Interviewer: How does a binder grip a surface where lysines and arginines, which are costly to pull out of water, lie among tryptophans and other greasy side chains? That is the problem this WGR domain-containing protein from Sirenicapillariaceae poses.

The target sequence is MNATITTIRKVTLNFFDPSCNSNKVWIGTVTSDGKFIAEWGRVLEGSHRQSKTKQFPSISQAENELDKKIAEKLGLWLSIHRNR

The starting 93-residue minibinder is QVSEQAVEDAVDDLMEEIDGISPKDALELMKEAKKVLLGMSKKELAEGFERLFNMLGERIVKSSDSGMSDAEKEAALRAAFDKVFERLKAKLQ

Designer: Every structure and binding effect we discuss is a computational prediction, with no laboratory measurement behind it.

Interviewer: Take binder replacements E16->K + L27->P. E16, in helix 1, pairs with target K69 and K73 and hydrogen-bonds to W26; L27, in helix 2, grazes target L76, S79 and I80. Does this candidate bind more poorly, as my colleague thinks?

Designer: Yes, far more poorly by prediction, and no reliable pose emerges. Lysine probably repels the target's lysines, while proline could break helix 2.

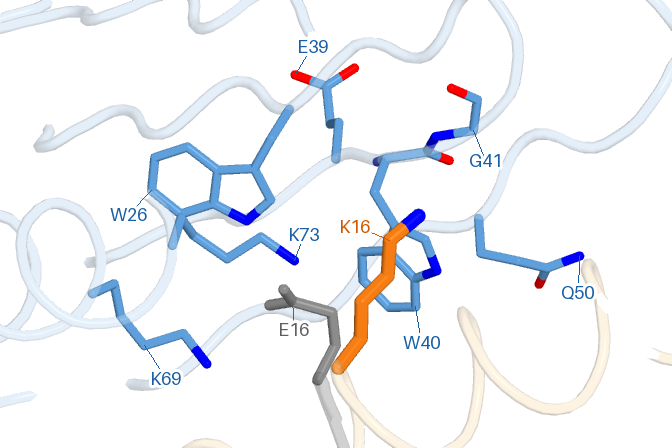
E16->K near target W26, W40, K69 and K73, with the old side chain gray, the new one orange and target residues blue. Each close-up shows one of several predicted models, with close polar atoms joined by dashes; only those that persist from model to model count as bonds in the text.

Interviewer: Would E16->P + E17->Q be worth keeping? E16 also rests on target W40, and both residues make backbone hydrogen bonds with target K52.

Designer: No, predicted binding falls sharply, with no clear placement. Both acids are gone, and proline may distort the end of helix 1.

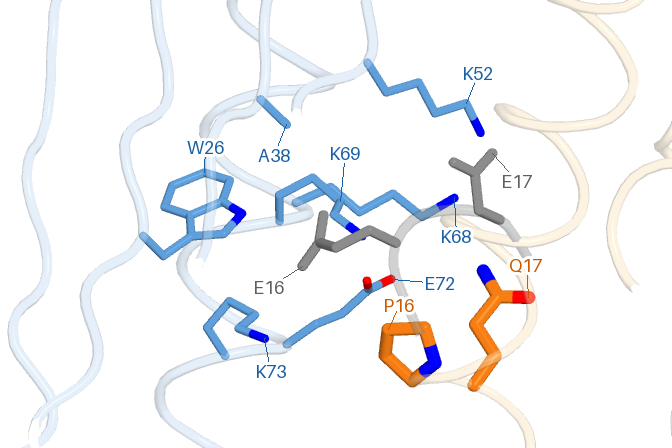
E16->P + E17->Q near target W26, K52, K69 and K73.

Interviewer: Should we expect improvement from D9->N + D19->S? D9, in helix 1, pairs with target R42; loop residue D19 pairs with target K52 and K54.

Designer: No, expect a large decline. The binder shifts, its N9 has no steady partner, and its S19 meets target W40 and K73. Those salt bridges may have held it in register.

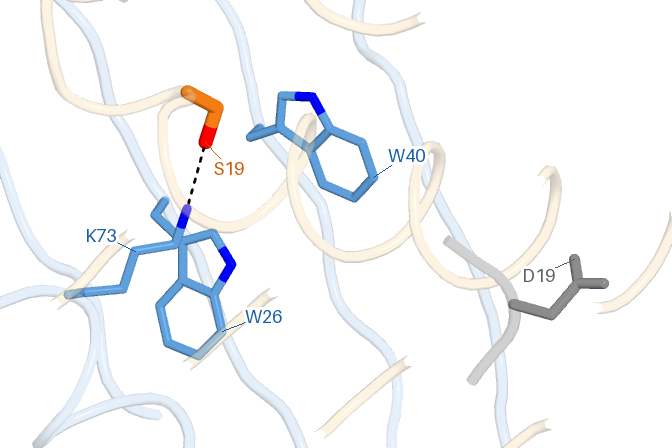
D19->S with target W26, W40 and K73.

Interviewer: My colleague suspects Q5->E + D65->Y weakens binding. Q5, in helix 1, leans on target R42, and loop residue D65 makes a backbone hydrogen bond with target K68. What is your opinion?

Designer: Predicted binding is comparable, so we stay with the start. Binder E5 still leans on R42 and adds a backbone hydrogen bond, while Y65 loses contact. The K68 link seems dispensable.

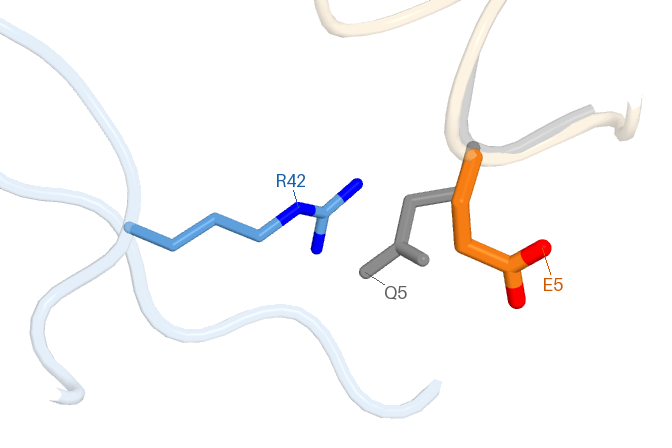
Q5->E beside target R42.

Interviewer: Is Q5->D + M15->Y worth adopting? Q5 lies against target R42, and M15, also in helix 1, against target L76.

Designer: Yes, predicted binding improves, making this the best design so far. Binder D5 forms a salt bridge with R42 and hydrogen-bonds to target N21. Binder Y15 covers target K73 and L76 and hydrogen-bonds to E72. A ring with a polar tip plausibly suits this partly greasy, partly charged patch, though either replacement could be responsible.

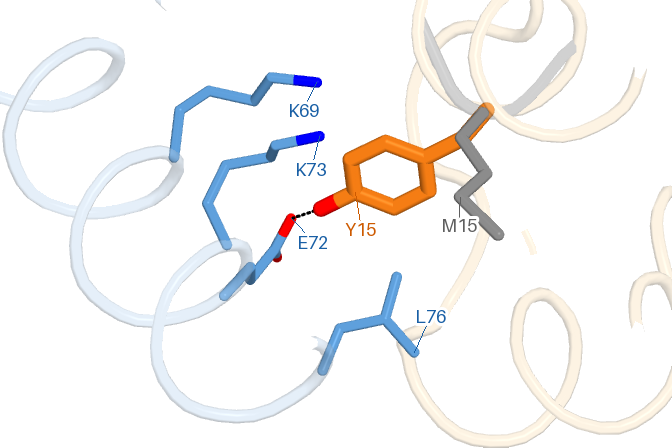
M15->Y among target K69, E72, K73 and L76.

Interviewer: Building on that, would E8->D + D12->M + E16->D + R87->K help? In helix 1, E8 and D12 pair with target K24, and E16 with K69 and K73. R87, in helix 4, hydrogen-bonds to target Q50.

Designer: No, expect a steep decline; the complex has no dependable pose. Shorter acids may fall short of their partners, and methionine cannot form a salt bridge.

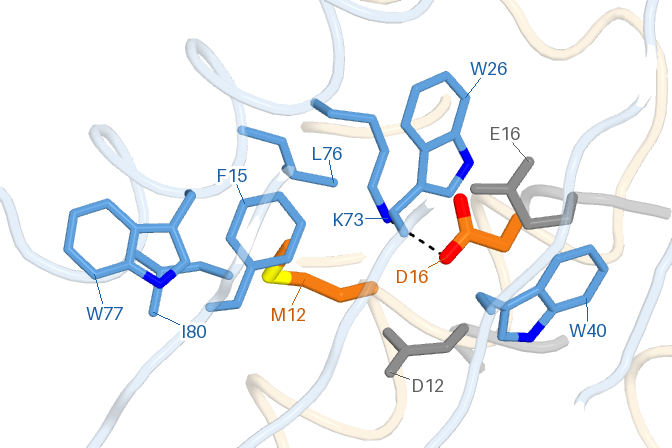
E16->D + D12->M near target W26, W40, K73 and L76.

Interviewer: Consider D9->N + E16->V + D19->M + R87->A. The acids engage target R42, K69, K73, K52 and K54, and R87 meets Q50. Is my colleague right to expect weaker binding?

Designer: Yes, the prediction is much weaker, with the placement unresolved. Removing acids all along this basic face probably costs more than greasy side chains can repay.

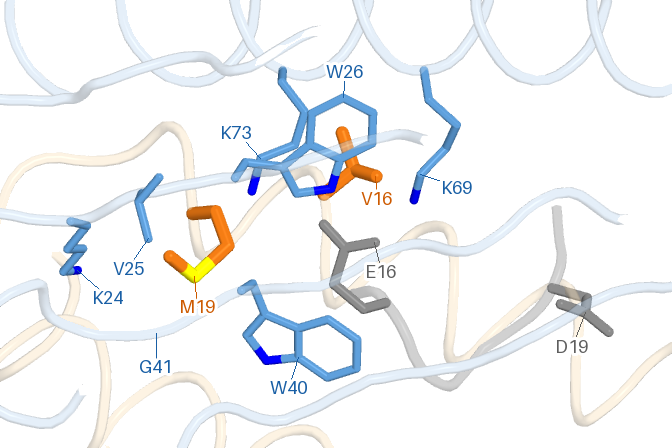
E16->V + D19->M near target K24, W26, W40, K69 and K73.

Interviewer: Would we keep E4->R + R87->L? E4, early in helix 1, pairs with target R84, and R87 rests on target Q50.

Designer: No, modelled binding drops heavily and no convincing pose remains. Arginine could repel R84, and leucine cannot hydrogen-bond to Q50.

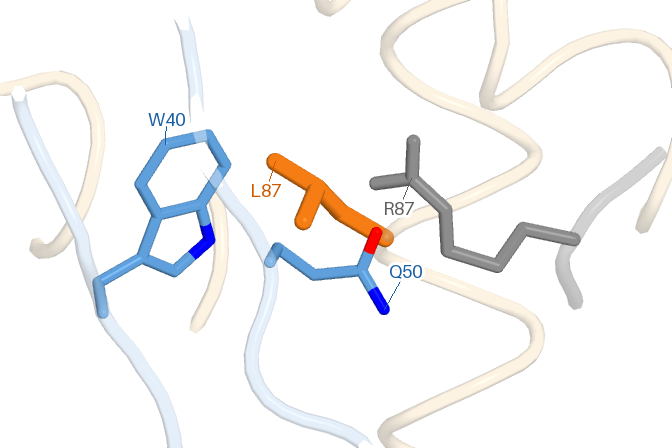
R87->L near target W40 and Q50.

Interviewer: Should D13->E + I18->V + D19->H + L27->S improve things? D13 hydrogen-bonds to target W40, I18 brushes K52, D19 pairs with K52 and K54, and L27 sits against L76.

Designer: No, expect a large loss, with the binder's position uncertain. Giving up both the loop's acid and a hydrophobic contact may explain it.

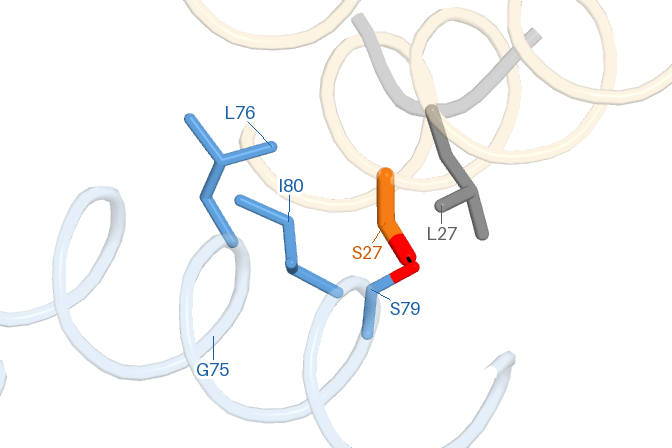
L27->S near target L76, S79 and I80.

Interviewer: My colleague doubts D9->N + E16->D + L27->M + D65->Q. The old residues contact target R42, the W26 and W40 patch, L76 and K68, respectively. Does binding suffer?

Designer: Yes, greatly, in the prediction. The binder shifts, and its D16 pairs with target K24 and K73, losing W26 and K69. Binder N9 touches R42 without a salt bridge, M27 only skims S79 and I80, and Q65 disengages. Glutamate's length may matter at 16, although no candidate isolates it.

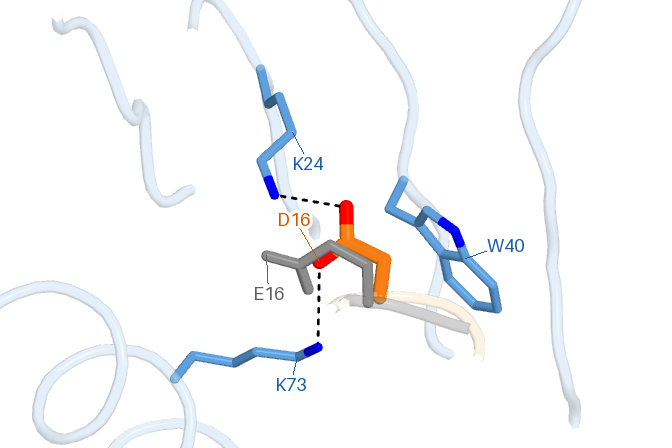
E16->D with target K24, W40 and K73.

Interviewer: Is D65->A + R87->H worth having? D65 currently pairs with target K68, and R87 hydrogen-bonds to target Q50.

Designer: No, computed binding declines sharply. Neither new residue holds a contact, the pose moves, and binder Y15 loses its bond to target E72. Since replacing D65 was tolerated earlier, I suspect the lost arginine.

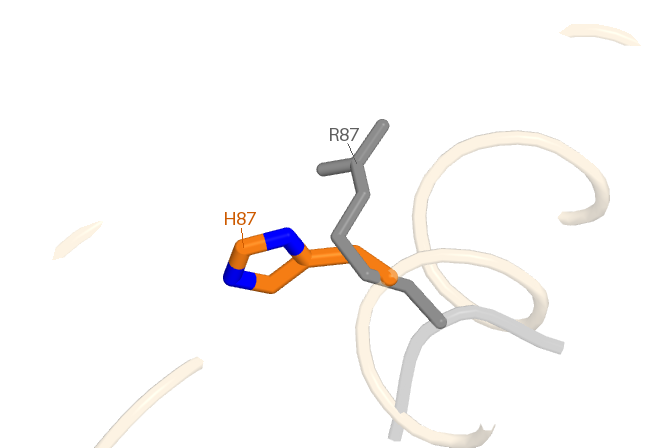
R87->H, with no target residue close enough to be drawn.

Interviewer: Should we expect a gain from A6->D + M30->Y + D65->K + K91->R? A6 in helix 1 and K91 in helix 4 have no steady partners, M30 in helix 2 grazes target I80, and D65 pairs with target K68.

Designer: Yes, improvement is expected, and this becomes the best design so far. Binder D6 pairs with target R42, while D5 switches to target R84. Binder Y30 and E8 settle against target I80. The extra acid and fuller packing probably outweigh K65 losing contact and R91 sitting near the like-charged R42, but their shares are unknown.

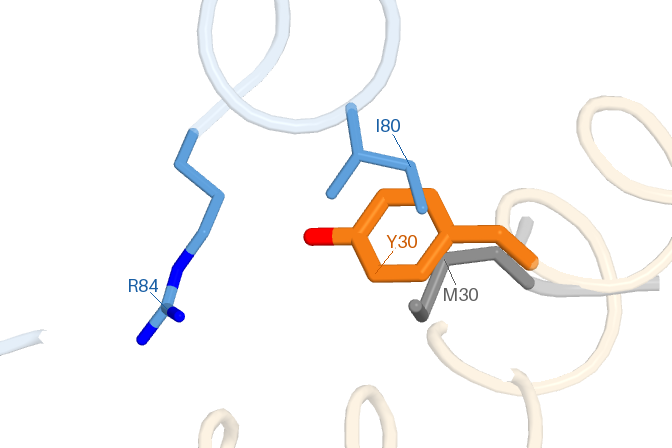
M30->Y beside target I80 and R84.

Interviewer: From there, take D12->L + V36->I + V84->A + R91->K. D12 bridges target K24 and K73, R91 is near target R42, and the valines, in helices 2 and 4, make no lasting target contact. Poorer binding, as my colleague believes?

Designer: Yes, it is predicted to be poorer. Binder L12 merely brushes target K24, W40, K73 and L76, and the other replacements gain nothing. The lost salt bridges are a likely cost.

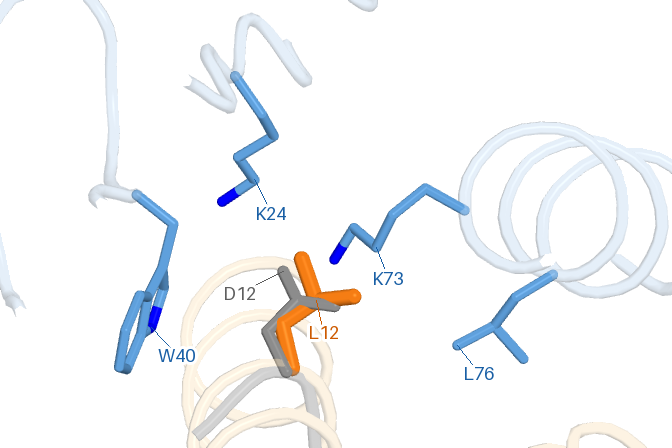
D12->L among target K24, W40, K73 and L76.

Interviewer: Would P23->I + F85->L earn a place? P23, in helix 2, rests on target E72; F85, in helix 4, has no steady target contact.

Designer: No, predicted binding declines. Binder I23 still touches E72 and L85 stays clear, so their contacts don't explain it. Elsewhere, binder D5 leaves target R84 and E8 leaves I80.

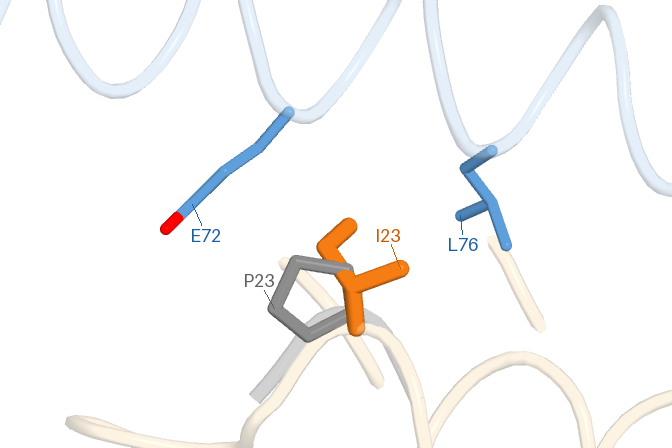
P23->I beside target E72 and L76.

Interviewer: Would D5->Y + D6->Y + E17->D + K31->H improve the binder? D5 and D6 pair with target R84 and R42, E17 has its backbone bond with K52, and K31 grazes N83.

Designer: No, expect a decline. Binder Y5 reaches target R42 and E45, and D17 keeps the backbone bond, but Y6 and H31 find no partner. The new contacts apparently cannot replace charge pairing with the arginines.

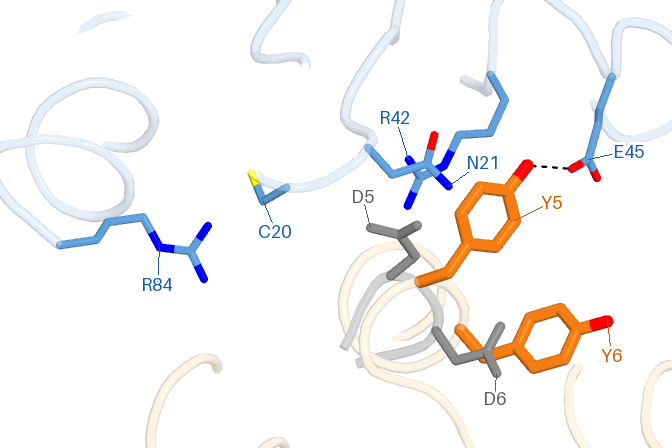
D5->Y + D6->Y near target R42, E45 and R84.

Interviewer: What about P23->I + V36->I, with P23 against target E72 and V36 lacking a target partner? My colleague expects weaker binding.

Designer: The prediction agrees. The isoleucines leave those contacts unchanged, yet binder D5 and E8 again let go of target R84 and I80. Both P23->I candidates decline, so proline may help position helix 2.

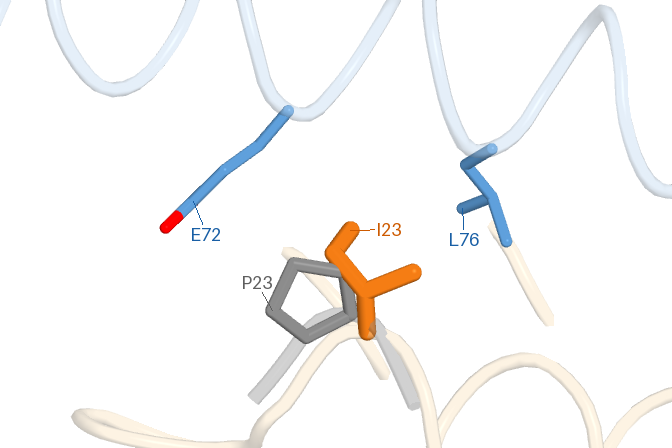
P23->I next to target E72 and L76.

Interviewer: Would D12->S + Y15->R + E17->D + A26->R be worth adopting? D12 bridges target K24 and K73, Y15 covers K69, K73 and L76, E17 meets K52, and A26 touches L76.

Designer: No, predicted binding falls a long way, without a trustworthy pose. Added positive charge probably repels the target's lysines, and arginine may crowd alanine's spot.

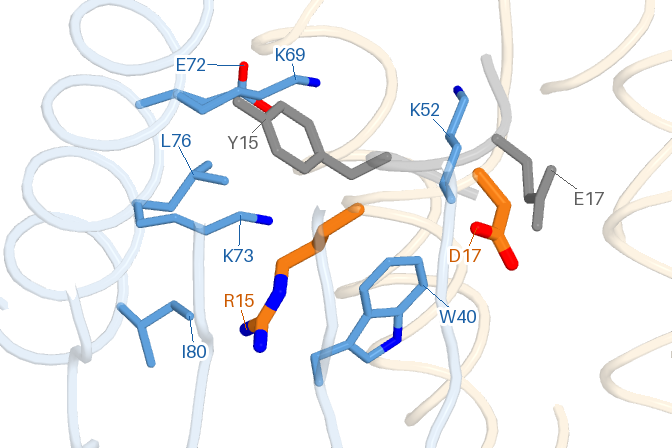
Y15->R + E17->D near target K52, K69, E72, K73 and L76.

Interviewer: Which design is best overall?

Designer: The one carrying Q5->D + M15->Y and A6->D + M30->Y + D65->K + K91->R. It is predicted to bind far better than the start, with a confidently modelled interface.

Its sequence is QVSEDDVEDAVDDLYEEIDGISPKDALELYKEAKKVLLGMSKKELAEGFERLFNMLGERIVKSSKSGMSDAEKEAALRAAFDKVFERLKARLQ

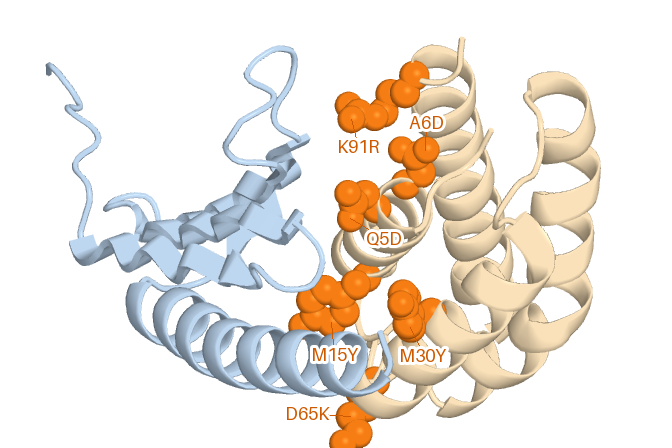
The final complex, with the target pale blue, the binder pale orange and side chains that differ from the start as orange spheres.

Interviewer: So what does this target want from a binder?

Designer: The predictions favor an acidic helix 1: binder positions 4, 5, 6, 8, 9 and 12 facing target R84, R42, K24 and K73, with D13 bonding to W40. They favor glutamate at 16, reaching target W26, W40 and K69, and aspartate at 19 beside K54. Along the target's helix, they favor tyrosines at binder positions 15 and 30, with P23, A26 and L27 completing the packing from target E72 to I80. Arginine at binder position 87 appears to suit target Q50, while position 65 looks tolerant.

They argue against neutralizing or reversing those acids, shortening E16, replacing P23 or R87, and putting proline into the contact helices. Because the replacements come in groups, each single-position preference remains an inference.